# Editing an antibody Fv against a head decoration protein

The target is a head decoration protein from Oxalobacteraceae: MTDYTKAAARADASLRRKGGLVTLRRETQPDYDPGTGGPVPGTGGQADYIGTGVKLNYNQDDIDGTLIKQGDQQLLLSPLQRDGTKMPTPSTSDTVLIGAKAYTIADVINLEPTDVALLYTLQLRGV

The starting Fv, with VH and VL each numbered sequentially: VH: EVQLEESGPELVRPGTSVKISCKASGYTSTLYEDGWVKQRPGHGFEWIGDILHLIGLATNNEKFRGKAILTADTSSSTAYMQLSSLTSEDSAVYFCARFGILDPGSVYWGQGTSVTVSS VL: DIVLTQAAFSNPVTLGASASISCRSSKSIVGSYGNILLYWYLQKPGQSPQLLIYQVSSRASGAPDRFSGSGSGTDFTLRISRVEAEDVGVYYCAQEDSRSITFGGGTKLEIK

Co-folded model of the target and the binder:
Amino acid sequence: MTDYTKAAARADASLRRKGGLVTLRRETQPDYDPGTGGPVPGTGGQADYIGTGVKLNYNQDDIDGTLIKQGDQQLLLSPLQRDGTKMPTPSTSDTVLIGAKAYTIADVINLEPTDVALLYTLQLRGV
Amino acid sequence: EVQLEESGPELVRPGTSVKISCKASGYTSTLYEDGWVKQRPGHGFEWIGDILHLIGLATNNEKFRGKAILTADTSSSTAYMQLSSLTSEDSAVYFCARFGILDPGSVYWGQGTSVTVSS
Amino acid sequence: DIVLTQAAFSNPVTLGASASISCRSSKSIVGSYGNILLYWYLQKPGQSPQLLIYQVSSRASGAPDRFSGSGSGTDFTLRISRVEAEDVGVYYCAQEDSRSITFGGGTKLEIK
């Protein structure tokens, strides 16, 4: 069987030499407690996952004003957080923070042939 | 059948500059880096830097900051290294090597470019 | 920065015997998912380097199966079973981390 952890480790090392800090911010809703009819205390909240990424501009030929809009950027995101743990698979409900700027995620392409992600490619849009 | 072809040998005077090219053929991946390595007798290999072709983003060994400038032309699958302010210490064989970000098991090497700085 | 140290010469070996080449790093090489980014290259006389082993123990495409790699922490070994005349050259270990790529000084394989 192919050991995709070797490819993931290589991708992470390359991106760390080229890229900068990227935060993936995730909001989760609290669990529901049917006994009280409300949220379970201490569940839900905001989580930040600190990783490494490289921003790219879209080619002007690809910008169509509908799916890919002027000002959209791509992000190549390492499959690992800076602490070496897996970067959670991004979703379009997550927020990306780079420096002082926040971005929404318009699209995600995950190269994740098993439980081991190799690379995440995100379409970012300014808030 | 991937091949990297470097520009030919250079015989140059001290204080001048030289630009070495490295052109790939048969390479199909889009996520790759081209690295540059210096080899002199008695000094082994020294990594000069590498460049992520897609966006032209280079990382240099600090020892070569100000000496080597890495650039890329993705449309021609060609990487370049310019060496400036040449001295006899720059006389060496310079290799380019291409490696995919997602492919740890394959590295393709150019044939090497001999640079001789005449004193 | 990580310094990789190799002896300049191997013990001479006869054709068909086994050889081992050592590489010592100045500090532990830490890798993601336990994958230490340590590599072995062979440079035959007058040729470009060729990758033999990647990430400690994995054989590169096209590398003969008589080459194997092992090690952890600071000590790494390339082993060549059944040495052949074509194996003559200089063997380099190399490492990749988040800041740099560094090479050992090289070990020349000698055949009796």

Every structure and outcome here is a computed view of the interface, and none comes from a laboratory measurement.

Round 1. We begin with VH Glu33→Tyr in CDR-H1 and VL Tyr33→Gln in CDR-L1. The glutamate hydrogen-bonds to target Ser14 and forms salt bridges with Arg17 and Lys18, while the tyrosine rests against target Thr5, Ala8 and Leu80. The variant ranks worse, so the starting design remains the current lead. The new tyrosine only lies against Ser14, and the glutamine meets target Gly84. Losing the acid beside a positively charged stretch of helix is a likely cost, though either edit could contribute.

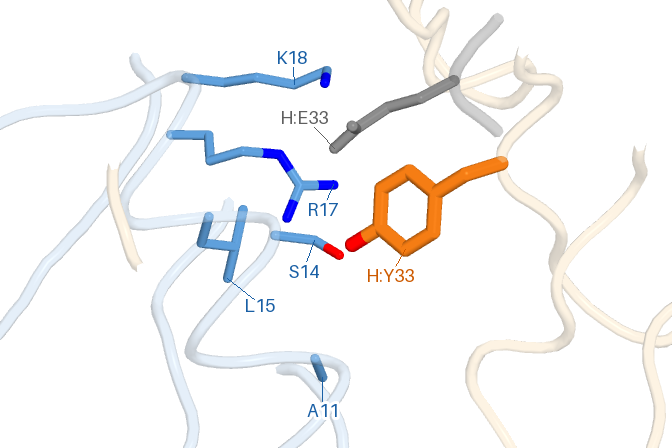
VH Glu33→Tyr near target Ser14, Arg17 and Lys18, with the old side chain in gray, the new one in orange and target residues in blue. Only one of the repeated predictions is pictured each time, with dashes for its possible hydrogen bonds; the text counts only contacts that most of the models share.

Round 2. Next come VH Phe99→Thr in CDR-H3, VL Tyr33→Asp and VL Asn35→Glu. Phe99 leans on target Arg10, Tyr33 covers Thr5, Ala8 and Leu80, and Asn35 hydrogen-bonds to Thr5 and Lys6. Computed binding is about unchanged, and the edits are dropped. Thr99 hardly reaches Arg10, Asp33 sits by target Leu80 and Gly84, and Glu35 meets Ala9. New backbone hydrogen bonds from VL Gln55 and Asp97 may offset the losses.

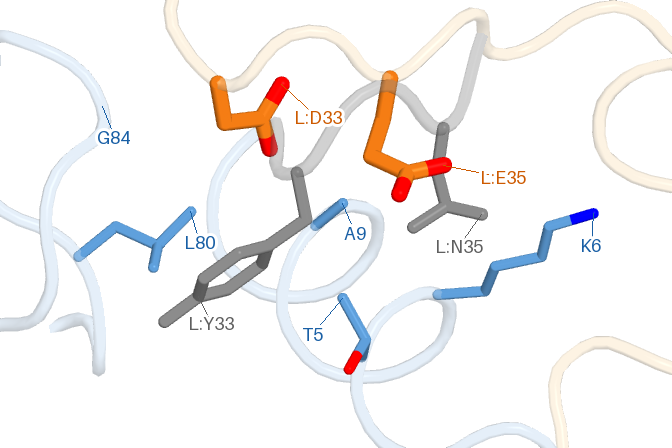
VL Tyr33→Asp and VL Asn35→Glu near target Thr5, Lys6, Ala9, Leu80 and Gly84, with the old binder overlaid on the new pose.

Round 3. The edits are VH Thr59→Ser in CDR-H2 and VL Arg99→Ser in CDR-L3. Thr59 hydrogen-bonds to the backbone of target Arg17 and touches Lys18; Arg99 only grazes Arg17. The design ranks about the same, leaving the current lead in place. VH Ser59 loses the hydrogen bond but stays against Arg17, and VL Ser99 remains peripheral. Neither original side chain seems essential.

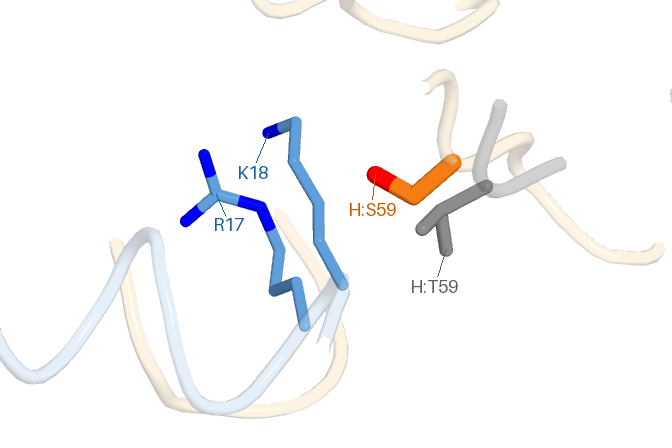
VH Thr59→Ser beside target Arg17 and Lys18.

Round 4. Now we try VH Leu102→Ser and VL Ser32→Arg. The leucine touches target Leu118, and the serine contacts Ala9 and hydrogen-bonds to Asp12. This pair is predicted to strengthen binding, and both edits enter the current lead. Ser102 still meets Leu118. Arg32 forms a salt bridge with Asp12 and hydrogen-bonds to the backbone of target Gln81 and Arg82, while VL Tyr33 gains a backbone hydrogen bond with Gly84. Arginine's reach, linking helix and loop, plausibly outweighs its closeness to the like charge of target Arg16.

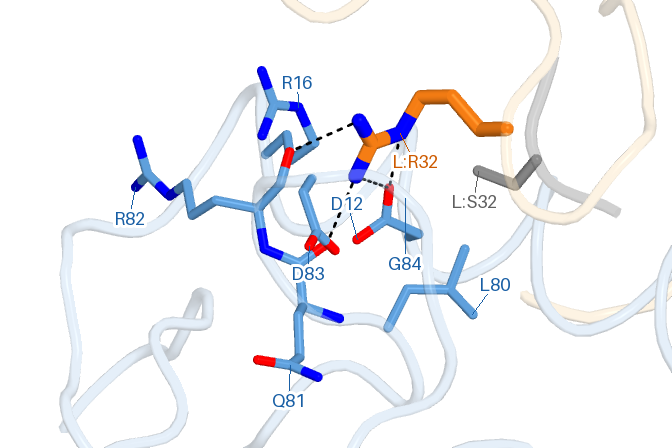
VL Ser32→Arg among target Asp12, Arg16, Gln81 and Arg82.

Round 5. Here the edits are VH Ser102→Phe, at the contact with target Leu118, and VL Asp97→Tyr, where the aspartate skims target Ala13 and Arg17. Computed binding goes down, and neither is kept. Phe102 spreads over target Ala11, Leu111, Leu118 and Leu119, and Tyr97 brushes Arg16. However, VL Arg32 loses its salt bridge to Asp12, so the added hydrophobic contact may come at the expense of the fit elsewhere.

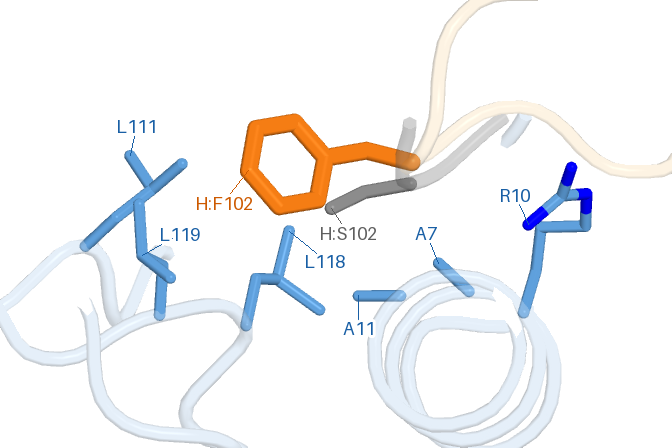
VH Ser102→Phe near target Ala11, Leu111, Leu118 and Leu119.

Round 6. We combine VH Phe99→Trp, VH Pro104→Asp and VL Asn35→Thr. Phe99 touches target Arg10, Pro104 lies against Lys6 and Arg10, and Asn35 hydrogen-bonds to Thr5 and Lys6. The variant ranks far worse and is discarded. Trp99 still meets Arg10, but Asp104 makes no lasting contact and Thr35 touches Lys6 and Ala9 without hydrogen bonds. VH Ile101 also loses its backbone bond to target Ala11. Proline restricts backbone motion, so removing it may unsettle CDR-H3.

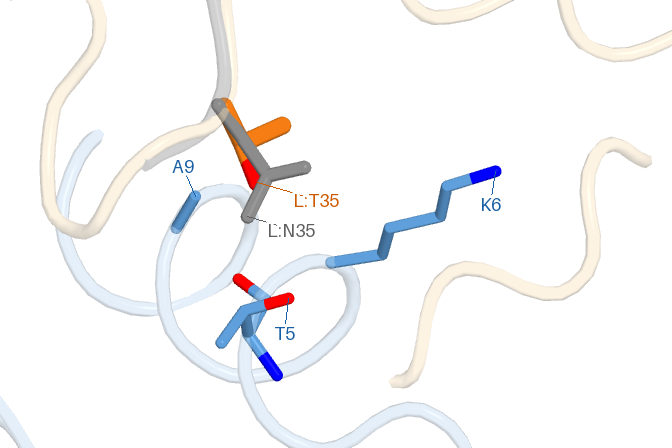
VL Asn35→Thr beside target Thr5, Lys6 and Ala9.

Round 7. This round brings VH Leu31→Ile, VH Ile55→Thr and VL Tyr33→Trp. Leu31 touches target Leu111, Ile55 touches Leu56, and Tyr33 lies between the start of the target helix and the loop carrying Leu80, Gly84 and Lys86. Predicted binding holds roughly steady, so the current lead stands. Ile31 shifts to target Leu76, and Thr55 meets Val54 and Leu56. Trp33 keeps Leu80 and Lys86 and adds Val116, but gives up the Gly84 backbone bond. It looks like an even trade.

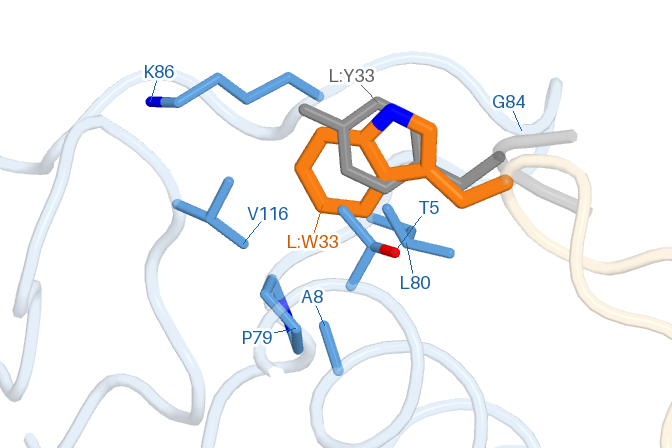
VL Tyr33→Trp near target Ala8, Leu80, Gly84, Lys86 and Val116.

Round 8. Consider VH Phe99→Met with VL Gln55→Leu in CDR-L2. Phe99 rests on target Arg10, and Gln55 contacts Lys6 and hydrogen-bonds to its backbone. The ranking hardly moves, and the edits are left behind. Met99 and Leu55 keep the same partners, though the hydrogen bond disappears. Arginine and lysine have long hydrocarbon stems, and nonpolar contact with those may be enough here.

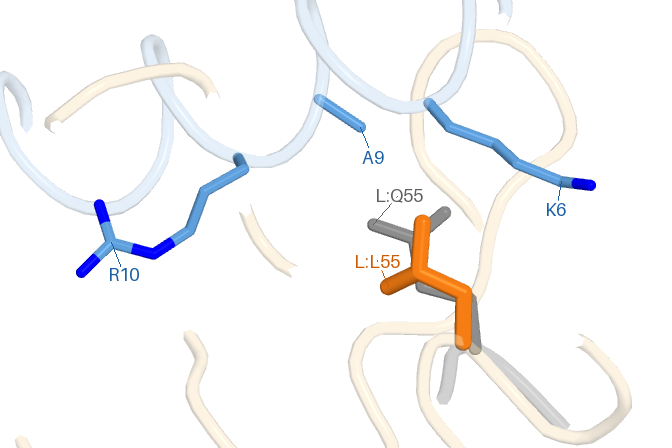
VL Gln55→Leu beside target Lys6, Ala9 and Arg10.

Round 9. We turn to VH Glu33→Asp and VH Leu57→Ile. In the current lead, Glu33 pairs with target Arg10, Arg17 and Lys18 and hydrogen-bonds to Ser14; Leu57 touches Lys18 and Val54. The variant is predicted to bind more tightly and becomes the current lead. Asp33 retains Arg10, Lys18 and Ser14, Ile57 retains Lys18, and VH Ile101 gains target Leu15. A shorter acid might seat the helix more snugly, but the contacts do not clearly explain the gain.

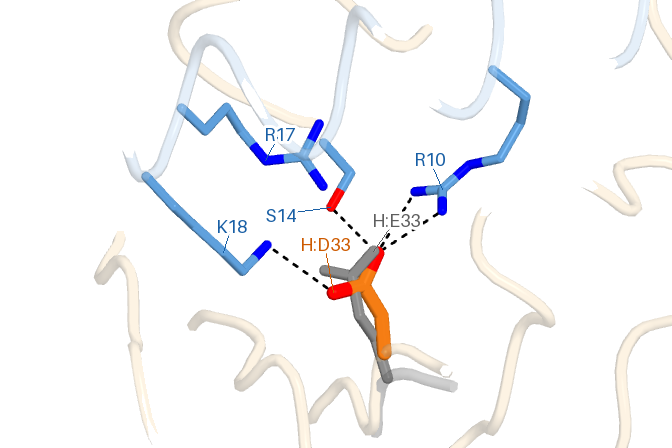
VH Glu33→Asp among target Arg10, Ser14, Arg17 and Lys18.

Round 10. Both edits fall in CDR-H3: VH Gly100→His and VH Pro104→Leu. The glycine just brushes target Arg10, and the proline sits against Lys6 and Arg10. The design is predicted to bind far more weakly, and we keep the current lead. His100 makes only glancing contacts, Leu104 keeps just Arg10, and VH Ile101 loses target Ser14 and Leu15. Glycine and proline both have unusual backbone preferences, so the loop's shape probably depends on one or both.

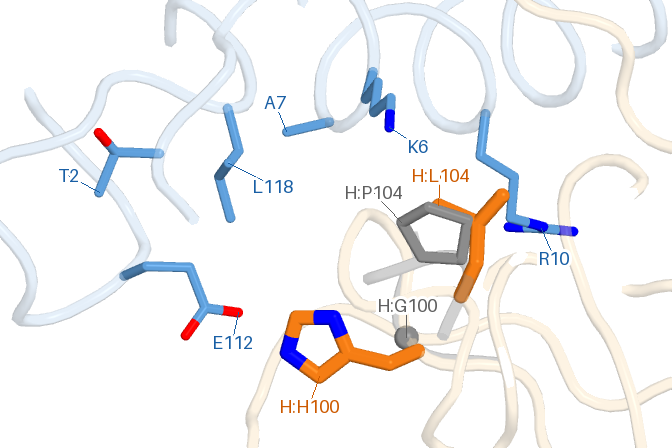
VH Pro104→Leu and VH Gly100→His near target Lys6, Arg10, Glu112 and Leu118.

Round 11. Next are VH Leu31→Ile, VH Ile55→Phe and VH Ile101→Phe. Leu31 touches target Leu111 and Ile55 touches Leu56. Ile101 lies along target Ala11, Ser14 and Leu15, with a backbone hydrogen bond to Ala11. Computed binding goes up, and all three are carried forward. Ile31 now reaches target Leu111, Glu112 and Leu119, Phe55 spans Leu56, Leu76 and Leu111, and Phe101 keeps Ala11 and Ser14 without the backbone bond. Fuller coverage of this leucine-rich surface is the likely benefit, though no edit is isolated.

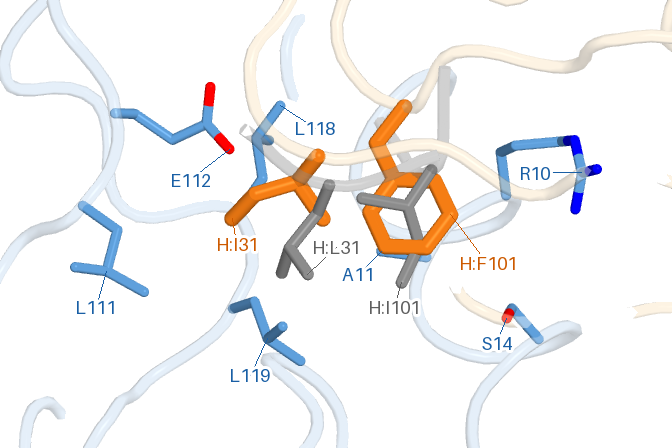
VH Ile101→Phe and VH Leu31→Ile near target Ala11, Ser14, Leu111, Glu112 and Leu119.

Round 12. We pair VH Phe55→Val with the framework edit VL Tyr54→Ile. Phe55 covers target Leu56, Leu76 and Leu111, whereas Tyr54 only skims Thr2 and Lys6. These edits are expected to hurt and are not adopted. Val55 no longer reaches Leu111, Ile54 stays marginal, and VH Phe99 loses target Arg10. Valine is probably too short to span the patch.

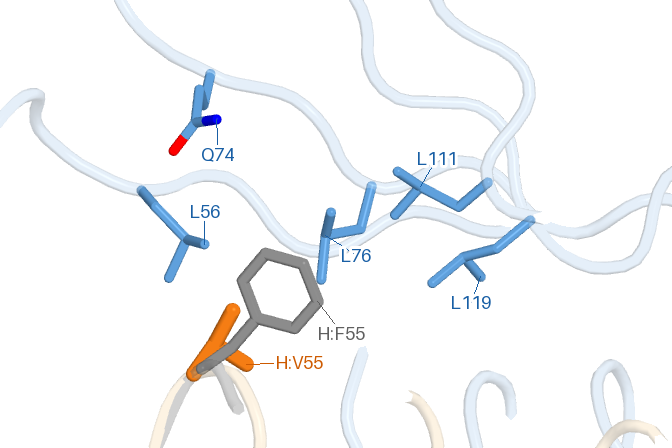
VH Phe55→Val beside target Leu56, Leu76 and Leu111.

Round 13. The edits are VH Asp33→Asn, VL Tyr33→His and VL Ser98→Thr. Asp33 now binds target Ser14, Arg17 and Lys18; Tyr33 contacts Tyr4, Thr5, Leu80, Gly84 and Lys86; Ser98 touches Arg16. The result ranks worse than the current lead, which stays. Asn33 hydrogen-bonds to Ser14 and Lys18 but cannot form salt bridges. His33 loses Tyr4 and Lys86, and Thr98 only grazes Arg17. As in round 1, the missing negative charge is a suspect, alongside the change at VL Tyr33.

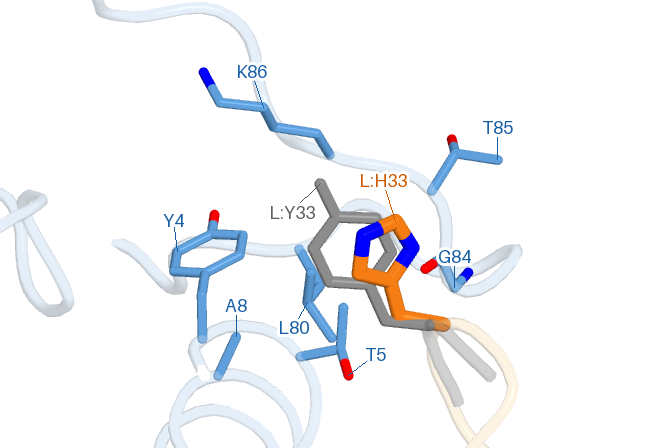
VL Tyr33→His near target Tyr4, Thr5, Leu80, Gly84 and Lys86.

Round 14. Now come VH Thr30→Met, VH Leu52→Asp and VL Gln55→Tyr. Thr30 is at the fringe, near target Leu111 and Pro113, while Leu52 rests on Lys18 and Gln55 bonds to the Lys6 backbone. The combination is predicted to weaken binding, so it is set aside. Met30 stays peripheral, and Tyr55 adds contacts with target Ala9 and Arg10. Asp52 touches Lys18 without forming a salt bridge, and VH Thr59 loses its bond to Arg17. Burying an unpaired acid may be the cost.

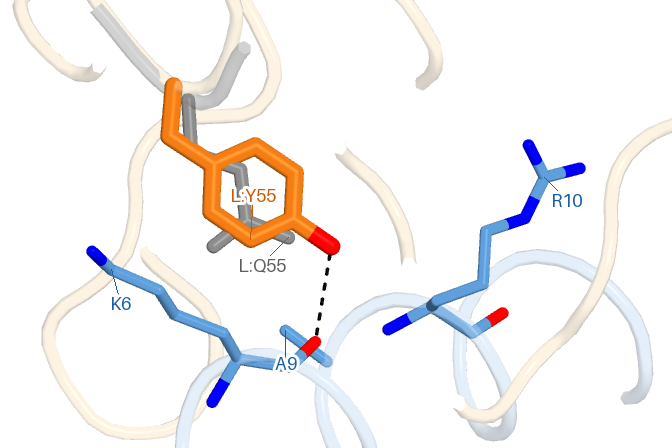
VL Gln55→Tyr beside target Lys6, Ala9 and Arg10.

Round 15. VH Phe55→Ile, VH Ile57→Leu and VL Arg32→Ser each restore a starting residue. Phe55 covers the target's leucine patch, Ile57 touches Lys18, Val54 and Leu56, and Arg32 links Asp12 to Gln81 and Arg82. Computed binding falls, and the current lead is retained. Ile55 misses Leu111, Leu57 loses Leu56, and Ser32 touches only target Ala9. This fits the readings of rounds 4 and 11 without separating the edits.

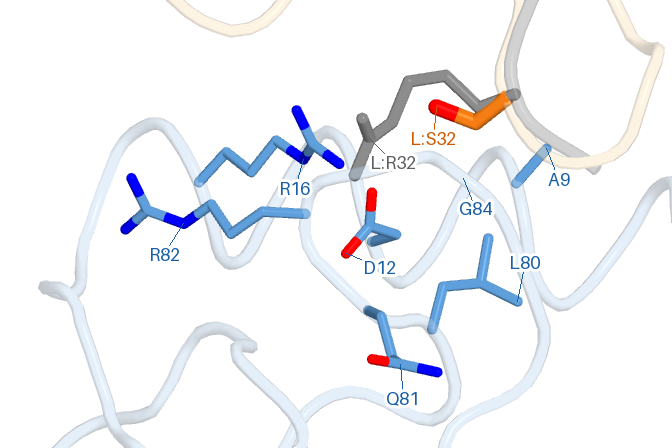
VL Arg32→Ser near target Ala9, Asp12, Gln81 and Arg82.

Round 16. We try VH Leu54→Asp and VL Asp97→Phe, replacing residues that only brush target Leu111 and Arg16, respectively. The variant ranks about level with the current lead and is not taken up. Neither new side chain holds a steady contact, which suggests that these positions lie at the tolerant edge of the interface.

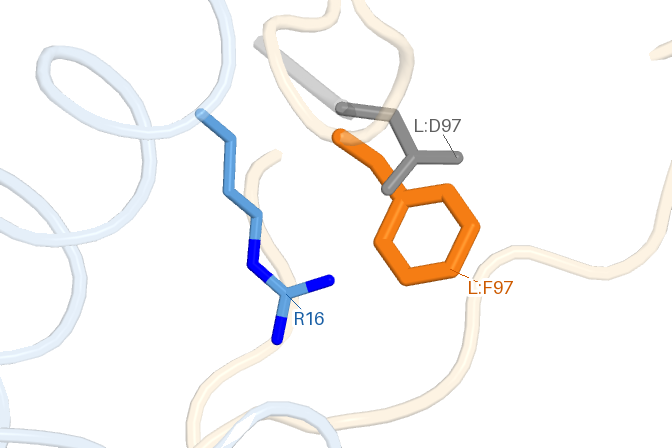
VL Asp97→Phe near target Arg16.

Round 17. Here we make VH Leu52→Tyr, VH Phe99→Asp and VL Tyr33→Lys. Leu52 touches target Lys18, Phe99 touches Arg10, and Tyr33 sits between the helix and the Leu80 loop. Computed binding drops sharply, and the edits are rejected. Tyr52 adds target Leu76 and Asp99 gains a salt bridge to Arg10, but Lys33 only skims Gly84 and Thr85. VL Arg32 also loses its bonds to target Asp12 and Gln81. A loosened CDR-L1 may outweigh both gains.

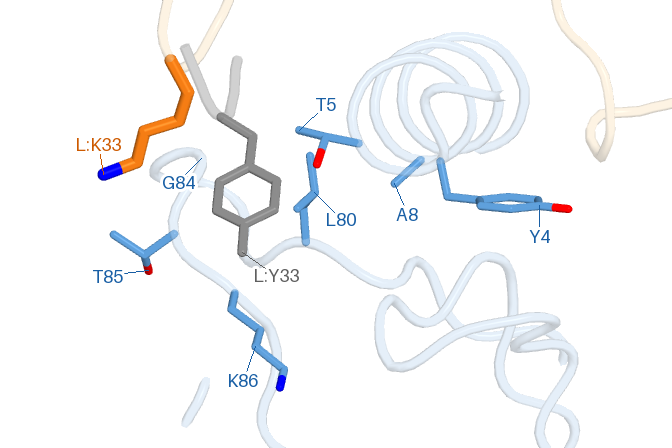
VL Tyr33→Lys near target Tyr4, Thr5, Leu80, Gly84, Thr85 and Lys86.

The best design overall comes from round 11 and ranks far better than the start, with a confidently predicted interface. It carries VH Ile31, Asp33, Phe55, Ile57, Phe101 and Ser102, plus VL Arg32: VH: EVQLEESGPELVRPGTSVKISCKASGYTSTIYDDGWVKQRPGHGFEWIGDILHLFGIATNNEKFRGKAILTADTSSSTAYMQLSSLTSEDSAVYFCARFGFSDPGSVYWGQGTSVTVSS VL: DIVLTQAAFSNPVTLGASASISCRSSKSIVGRYGNILLYWYLQKPGQSPQLLIYQVSSRASGAPDRFSGSGSGTDFTLRISRVEAEDVGVYYCAQEDSRSITFGGGTKLEIK

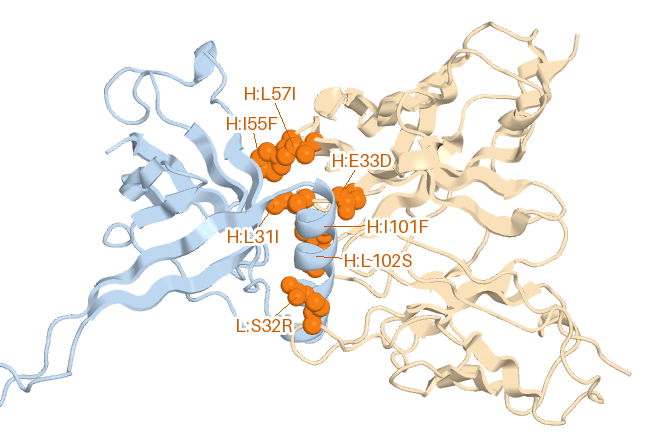
The final complex, with the target in pale blue, the binder in pale orange and side chains that differ from the start as orange spheres.

So what does this target want? Along its N-terminal helix, the predictions favor acids facing Arg10, Arg17 and Lys18, supplied by VH Asp33, VH Asp50 and VL Glu96, although the last two were never varied. They favor a long basic side chain at VL 32, joining target Asp12 to the backbone of Gln81 and Arg82, with VL Tyr33 or tryptophan beside it against target Leu80. On the leucine-rich surface around target Leu56, Leu76 and Leu111, they favor an aromatic ring at VH 55, supported by VH Ile31 and Ile57, while VH Phe101 lies on the helix.

The predictions argue against removing the charge at VH 33, shrinking VH Phe55, putting lysine at VL 33, or replacing VH Leu52 or Pro104. Because edits always came in groups, these remain inferences. Above all, an added contact or salt bridge is not expected to help if it loosens the grip elsewhere.